# Design review: a nanobody against an Arthrobacter MerR family regulator

The target is a MerR family transcriptional regulator from an unclassified Arthrobacter, possibly just one domain of it.

Target sequence: MRIGELARRAGVSTRALRYYEEQGLLTPARTTAGHRIYTEASLARVQLIQLLFTAGLSSRLLVRLLPAIDAKYLELDLVARLEAERARLAANISELQAAHRRLGVLLDISADPDDRECATTLD

Starting nanobody, numbered sequentially rather than by an antibody scheme: DVQLQESGGGSVQAGGSLTLSCTASGLFFFAYLMGWYRQAPGKERELIATISLLGNANYKDSVQGRFIITRDNTGDNTKSTVTLQMNRLKPEDTAVYYCNTISPVSGEQTWGQGTRVTVSS

Predicted structure:
């Protein structure tokens, strides 16, 4: 498939795909005429790249991570970076859970205001 | 290794509906591309639908608007189930239908054993 069809199927812009290529995250094949050509494996790769970006990983980290996944081996400093990102995400999850619980308390006050005097400390 | 368990298929009259299901297990990483191919007798296997982990569905023009692919990733990152709802079936939809997965790491494809669908006029 051509870059336009890959972009449509992956739900990204052609600019994003060219950026992935520039960063070494995505490697297209070439036809004998020199046109970029992509396969179903290219689409699978783009989905992985999108997911890792959604998790908040930088392109610099992905450039190291994808070859390490391909080789089925992660160096110790790369493992440490991934653990740090996971810890950052865990902290963000805790903050969001606390916010979610506080909204639940406020909604309980609204549903039954006469029975609730204090909406503190549910986290 | 990736393992596929397919179900569904059978015979139906034109205008009818069938549902195919495929569960992939043993996934190395949860972001596998999953889809359905079909092969009519004497013809090449053709891609008919794919769905991403994020729910982006793509269809071959001949099935667009009639077939619906959905994906369920409940549980851990080692399993994923896709469902193909086939509506307003036509005799030309008669084929063996294959579930497919593609590793985003290796590009390796895994195929189901195939499920026969027969649409009578």
């Amino acid at each position: 498939m051509r870059i336009g069809e890959l972009a449509r199927r992956a739900g990204v812009s052609t600019r994003a795909l060219r950026y992935y290529e520039e960063q070494g995250l995505l490697t297209p094949a070439r036809t004998t005429a020199g046109h970029r050509i992509y396969t179903e494996a290219s689409l699978a790769r783009v989905q992985l790249i999108q997911l890792l970006f959604t998790a908040g990983l930088s392109s610099r980290l992905l450039v190291r991570l994808l070859p390490a996944i391909d080789a089925k081996y992660l160096e110790l400093d790369l493992v440490a970076r991934l653990e740090a990102e996971r810890a950052r995400l865990a902290a963000n999850i805790s903050e969001l859970q606390a916010a979610h619980r506080r909204l639940g308390v406020l909604l309980d006050i609204s549903a039954d205001p006469d029975d609730r005097e204090c909406a503190t400390t549910l986290d | 290794d990736v393992q596929l368990q397919e179900s569904g298929g059978g015979s139906v009259q034109a205008g009818g509906s069938l549902t195919l299901s495929c569960t992939a297990s043993g996934l190395f990483f949860f972001a596998y591309l999953m889809g359905w191919y079909r092969q009519a007798p004497g013809k090449e296997r053709e891609l008919i639908a794919t769905i991403s982990l994020l729910g982006n569905a793509n269809y071959k023009d001949s099935v667009q608007g009639r077939f619906i692919i959905t994906r369920d990733n409940t549980g851990d990152n080692t399993k994923s189930t896709v469902t193909l709802q086939m509506n307003r079936l036509k005799p030309e939809d008669t084929a063996v239908y294959y579930c497919n997965t593609i590793s985003p790491v290796s590009g390796e494809q895994t195929w189901g054993q195939g499920t026969r669908v027969t649409v009578s006029s």

Every structure and binding outcome here comes from computation, and none has been measured.

## 1. N56I and N58D

With N56I and N58D in CDR2, the variant is predicted to bind about as well as the starting design, which remains the baseline. The binder's Asn58 hydrogen-bonds to the target's Arg8 and to the backbone of Arg9. Asp58 trades those bonds for a salt bridge to Arg9, while binder position 56 only grazes the target as either Asn or Ile.

Elsewhere, the binder's Phe30 loses the target's Leu51, and its Pro104 loses a backbone hydrogen bond to the target's Arg45. These losses may offset the new charge pair.

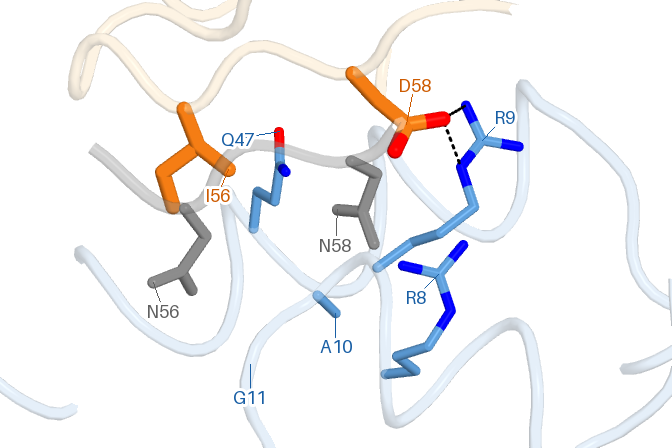
N56I and N58D beside the target's Arg8, Arg9, Ala10, Gly11 and Gln47, with old side chains in gray, new ones in orange and target residues in blue. Only one of the repeated predictions is pictured each time, with dashes for its possible hydrogen bonds; a bond that most other predictions lack is treated as absent in the text.

## 2. I102Y

The CDR3 mutation I102Y is predicted to bind far more weakly. The binder's Ile102 rests against Glu40, Ala41 and Ala44 on a target helix, whereas the tyrosine variant cannot be placed reliably. Alanines let a partner approach a helix closely, probably leaving too little room for an aromatic ring.

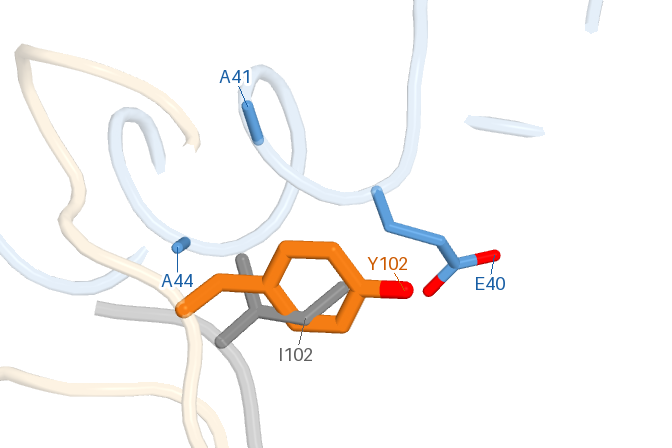
I102Y with the target's Glu40, Ala41 and Ala44.

## 3. L53Y and N58D

Combining L53Y with N58D in CDR2 gives a variant predicted to bind more tightly, and it becomes the baseline. In place of the asparagine's hydrogen bonds, the binder's Asp58 forms salt bridges with both Arg8 and Arg9 of the target, a natural setting for a carboxylate. The binder's Leu53 only brushes the target's Gln47 and Leu51, and Tyr53 makes no lasting contact here.

The salt bridges are the visible explanation. However, N58D brings no net gain alongside N56I in variant 1, so the credit belongs to the pair.

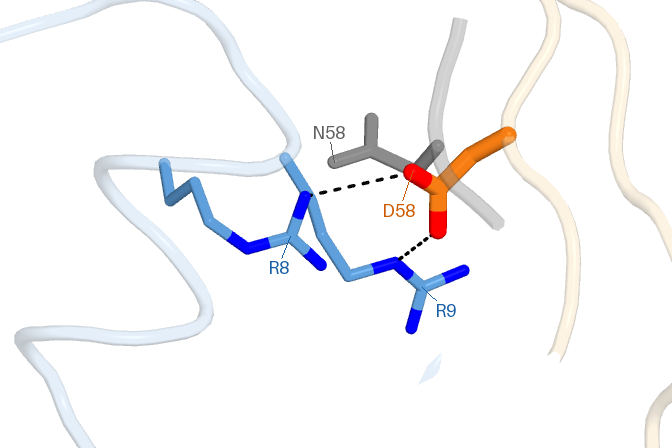
N58D with the target's Arg8 and Arg9.

## 4. F28Y and I102K

A variant carrying F28Y in CDR1 and I102K in CDR3 is predicted to bind much more weakly. In the baseline, the binder's Phe28 lies against the target's Ile69, and Ile102 covers the target's Glu40, Ala41 and Ala44. The variant has no dependable binding position.

Lysine might seem a match for Glu40, but it would also bring a charge against two alanines. That is a plausible cause, though the added hydroxyl at position 28 could contribute.

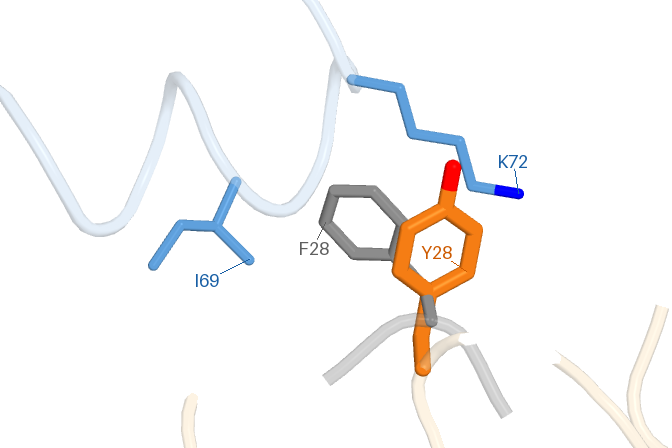
F28Y, laid onto the earlier design's pose, near the target's Ile69 and Lys72.

## 5. I102L

Even the conservative I102L is predicted to bind more weakly. The binder's Leu102 keeps the target's Glu40 and Ala41 but loses Ala44. Leucine matches isoleucine in size and branches farther from the backbone, so shape seems to matter here as well as hydrophobicity.

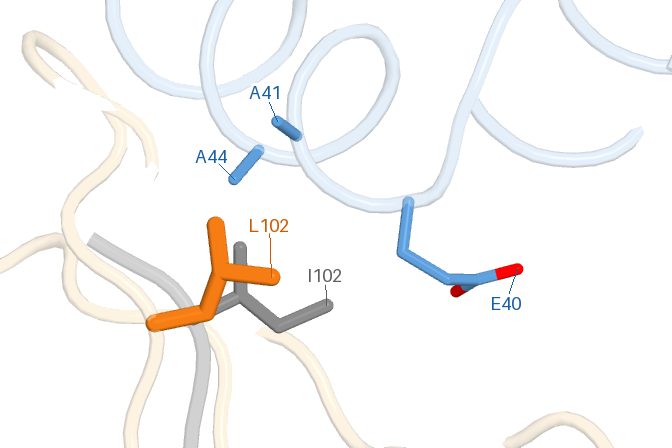
I102L with the target's Glu40, Ala41 and Ala44.

## 6. F30Y

F30Y, in CDR1, weakens predicted binding. The binder's Phe30 sits against the target's Leu51, while Tyr30 holds no consistent contact. The added hydroxyl prefers water or a hydrogen-bond partner, which a leucine side chain cannot supply.

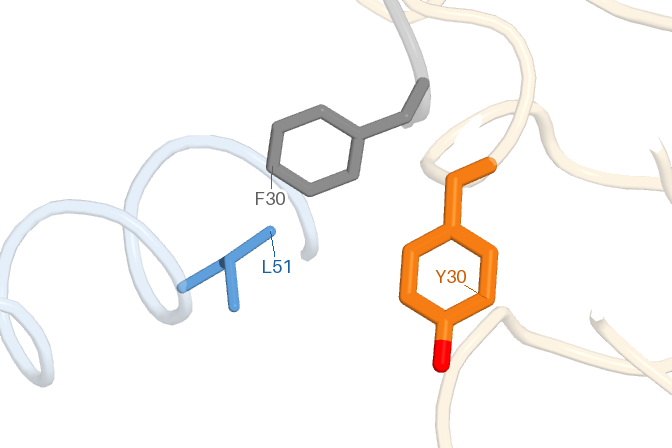
F30Y near the target's Leu51.

## 7. F30V and L33F

The CDR1 pair F30V and L33F is also predicted to bind more weakly. The binder's Val30 gives up the target's Leu51, probably for lack of reach, although the neighboring Phe29 picks it up. The binder's Leu33 meets the target's Glu40, Leu43 and Ala44, and Phe33 loses Ala44. Either mutation could be responsible.

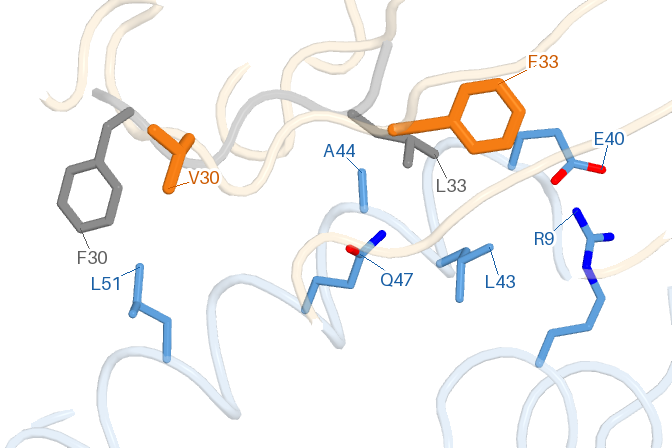
F30V and L33F with the target's Arg9, Glu40, Leu43, Ala44, Gln47 and Leu51.

## 8. P104K

Predicted binding becomes far weaker with P104K in CDR3. The binder's Pro104 nestles against the target's Ala44 and Leu48, and its backbone hydrogen-bonds to Arg45. With lysine, the model finds no convincing complex. Losing proline may loosen the loop, and a positive charge is a poor fit for a nonpolar patch beside an arginine.

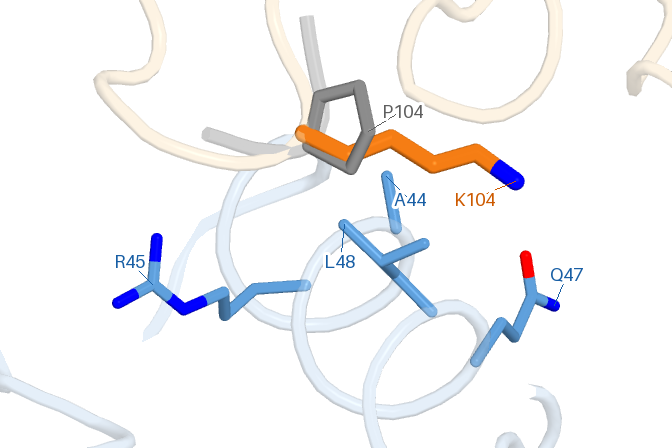
P104K with the target's Ala44, Arg45, Gln47 and Leu48.

## 9. F28L

F28L leaves predicted binding essentially unchanged, and the baseline stays. The binder's Phe28 touches the target's Ile69, whereas Leu28 has no regular partner. This CDR1 contact therefore appears dispensable, which points, without proof, toward I102K as the main problem in variant 4.

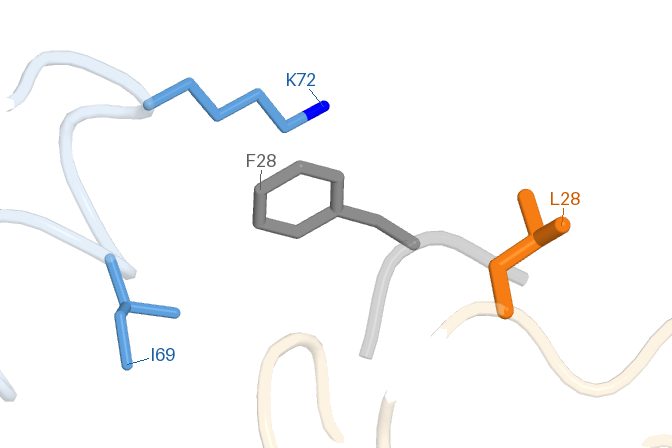
F28L near the target's Ile69 and Lys72.

## 10. V105L and G107T

Together, V105L and G107T in CDR3 are predicted to bind about as tightly as the baseline and are not kept. The binder's Val105 contacts the target's Leu66, Ile69 and Asp70. Leu105 keeps Ile69 and a backbone hydrogen bond to the target's Arg45, and exchanges Leu66 and Asp70 for Leu48. The binder's Thr107 settles against the target's Ala41, which glycine only skims. Gains and losses may simply balance.

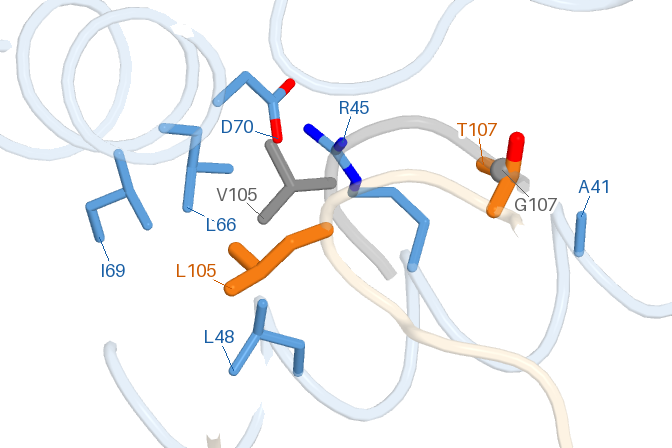
V105L and G107T with the target's Ala41, Arg45, Leu48, Leu66, Ile69 and Asp70.

## 11. V105I

V105I alone is predicted to bind more tightly and becomes the new baseline. The binder's Ile105 retains the target's Ile69 and Asp70 and reaches Leu48, while giving up Leu66 and the backbone hydrogen bond to Arg45. The binder's Phe30 also gains the target's Leu52.

Isoleucine keeps valine's branch near the backbone and adds a carbon, which probably fills this largely hydrophobic patch better. Leucine reaches Leu48 too, but lacks that branch and loses Asp70; its pairing with G107T limits the comparison.

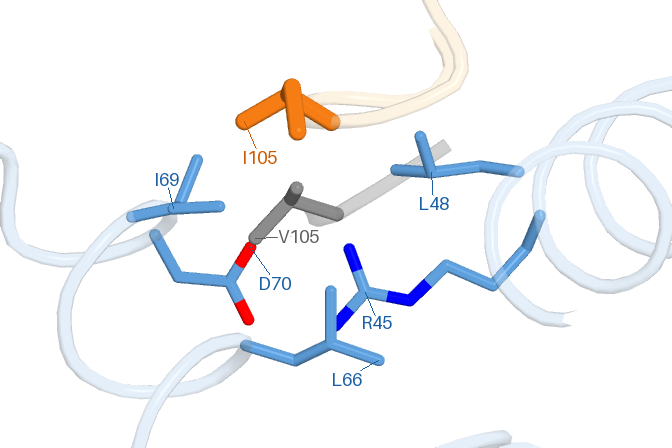
V105I with the target's Arg45, Leu48, Leu66, Ile69 and Asp70.

## 12. T50D

The CDR2 variant T50D is predicted to bind far more weakly. The binder's Thr50 hydrogen-bonds to the target's Arg9. Asp50 turns this into a salt bridge but also lies close to the target's Glu40. Repulsion between the acids, perhaps with the cost of shielding a charge from water, seems to outweigh the attraction.

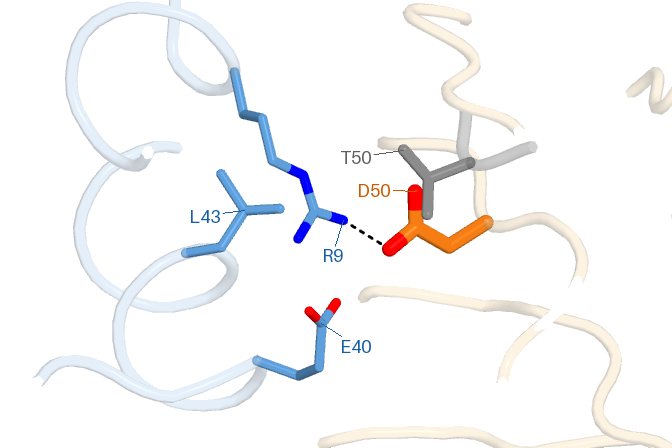
T50D with the target's Arg9, Glu40 and Leu43.

## 13. F29A and L33N

With F29A and L33N in CDR1, predicted binding is much weaker. The binder's Phe29 spans the target's Leu48 and Ile69, and alanine holds neither. The binder's Asn33 keeps the target's Ala44 and adds a hydrogen bond to Gln47, but loses Glu40 and Leu43.

The damage spreads: the binder's Phe30 leaves the target's Leu51 and Leu52, and its Leu54 also leaves Leu51. The new hydrogen bond apparently cannot replace so much nonpolar contact, though each mutation's share is unknown.

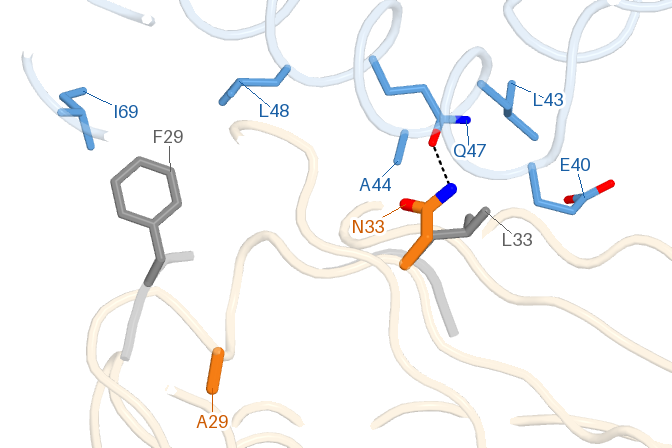
F29A and L33N with the target's Glu40, Leu43, Ala44, Gln47, Leu48 and Ile69.

## 14. L33F and S103T

L33F in CDR1 with S103T in CDR3 is predicted to bind far more weakly. In the baseline, the binder's Leu33 fits against the target's Glu40, Leu43 and Ala44, and Ser103 just reaches Ala44. The variant's placement is too uncertain to read contacts from. Both mutations add bulk near Ala44, so crowding is plausible, but neither is tested alone.

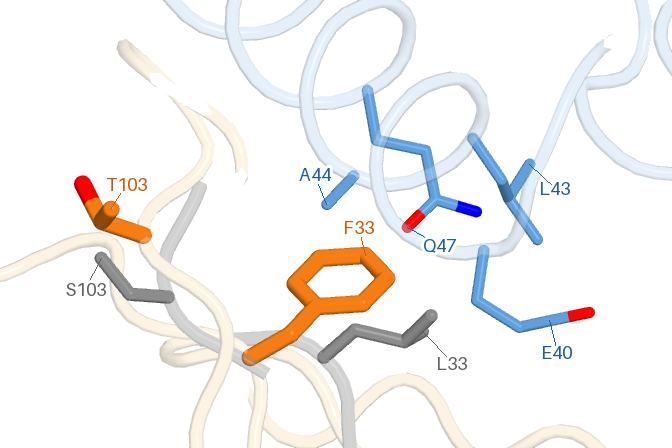
L33F and S103T with the target's Glu40, Leu43, Ala44 and Gln47.

## 15. N56K and Q109E

The variant with N56K in CDR2 and Q109E in CDR3 is predicted to bind more tightly, and both mutations are kept. The binder's Asn56 has no persistent contact in the baseline, and Lys56 only skims the target's Arg8, Arg9, Ala10 and Gly11. Binder position 109 does not engage the target as Gln or Glu. The contacts do not explain this gain.

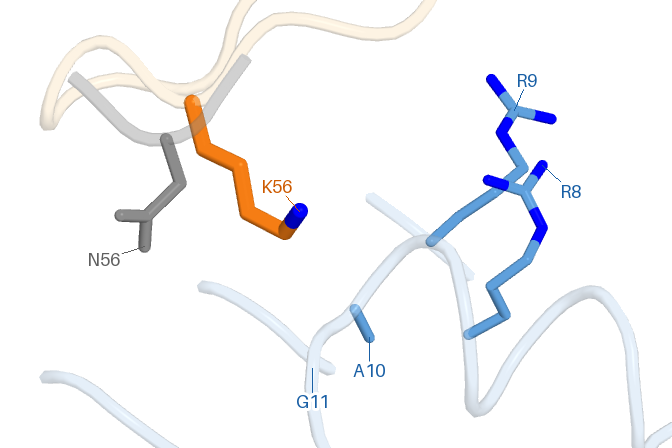
N56K near the target's Arg8, Arg9, Ala10 and Gly11.

## Final design

Variant 15 is the best overall, carrying L53Y, N56K, N58D, V105I and Q109E. It is predicted to bind far more tightly than the starting nanobody, with moderate confidence in the modelled interface.

Final sequence: DVQLQESGGGSVQAGGSLTLSCTASGLFFFAYLMGWYRQAPGKERELIATISYLGKADYKDSVQGRFIITRDNTGDNTKSTVTLQMNRLKPEDTAVYYCNTISPISGEETWGQGTRVTVSS

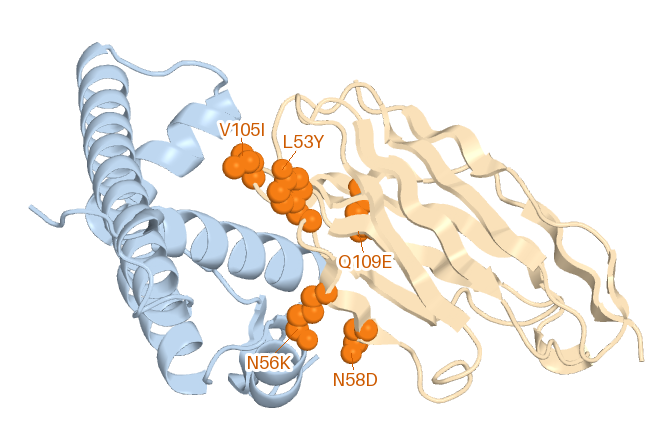
The final complex, with the target in pale blue, the binder in pale orange and the side chains that differ from the start as orange spheres.

## What this target wants from a binder

The predictions favor hydrophobic coverage of the target's Leu48, Leu51, Leu52 and Ile69. The binder supplies it with Phe29, Phe30 and Ile105, joined at Leu51 by Tyr53 and Leu54 in the final model. Position 30 does best with a ring lacking a hydroxyl, and position 105 with isoleucine. Position 28 tolerates leucine.

Along the target helix from Glu40 to Leu48, the models favor closely fitting nonpolar side chains: the binder's Leu33, Ile102 and Pro104, with framework Leu47 also against Glu40. Every variant that alters position 33, 102 or 104 is predicted to bind more weakly, so aromatic bulk, polar replacements and lysine are best avoided there.

At the target's Arg8 and Arg9, the favored arrangement is an acid at binder position 58 and a neutral hydrogen-bonding threonine at position 50. Avoid an acid at 50, where it also approaches the target's Glu40. Lys56 and Glu109 are worth keeping as a pair, although the reason for their predicted benefit is unknown.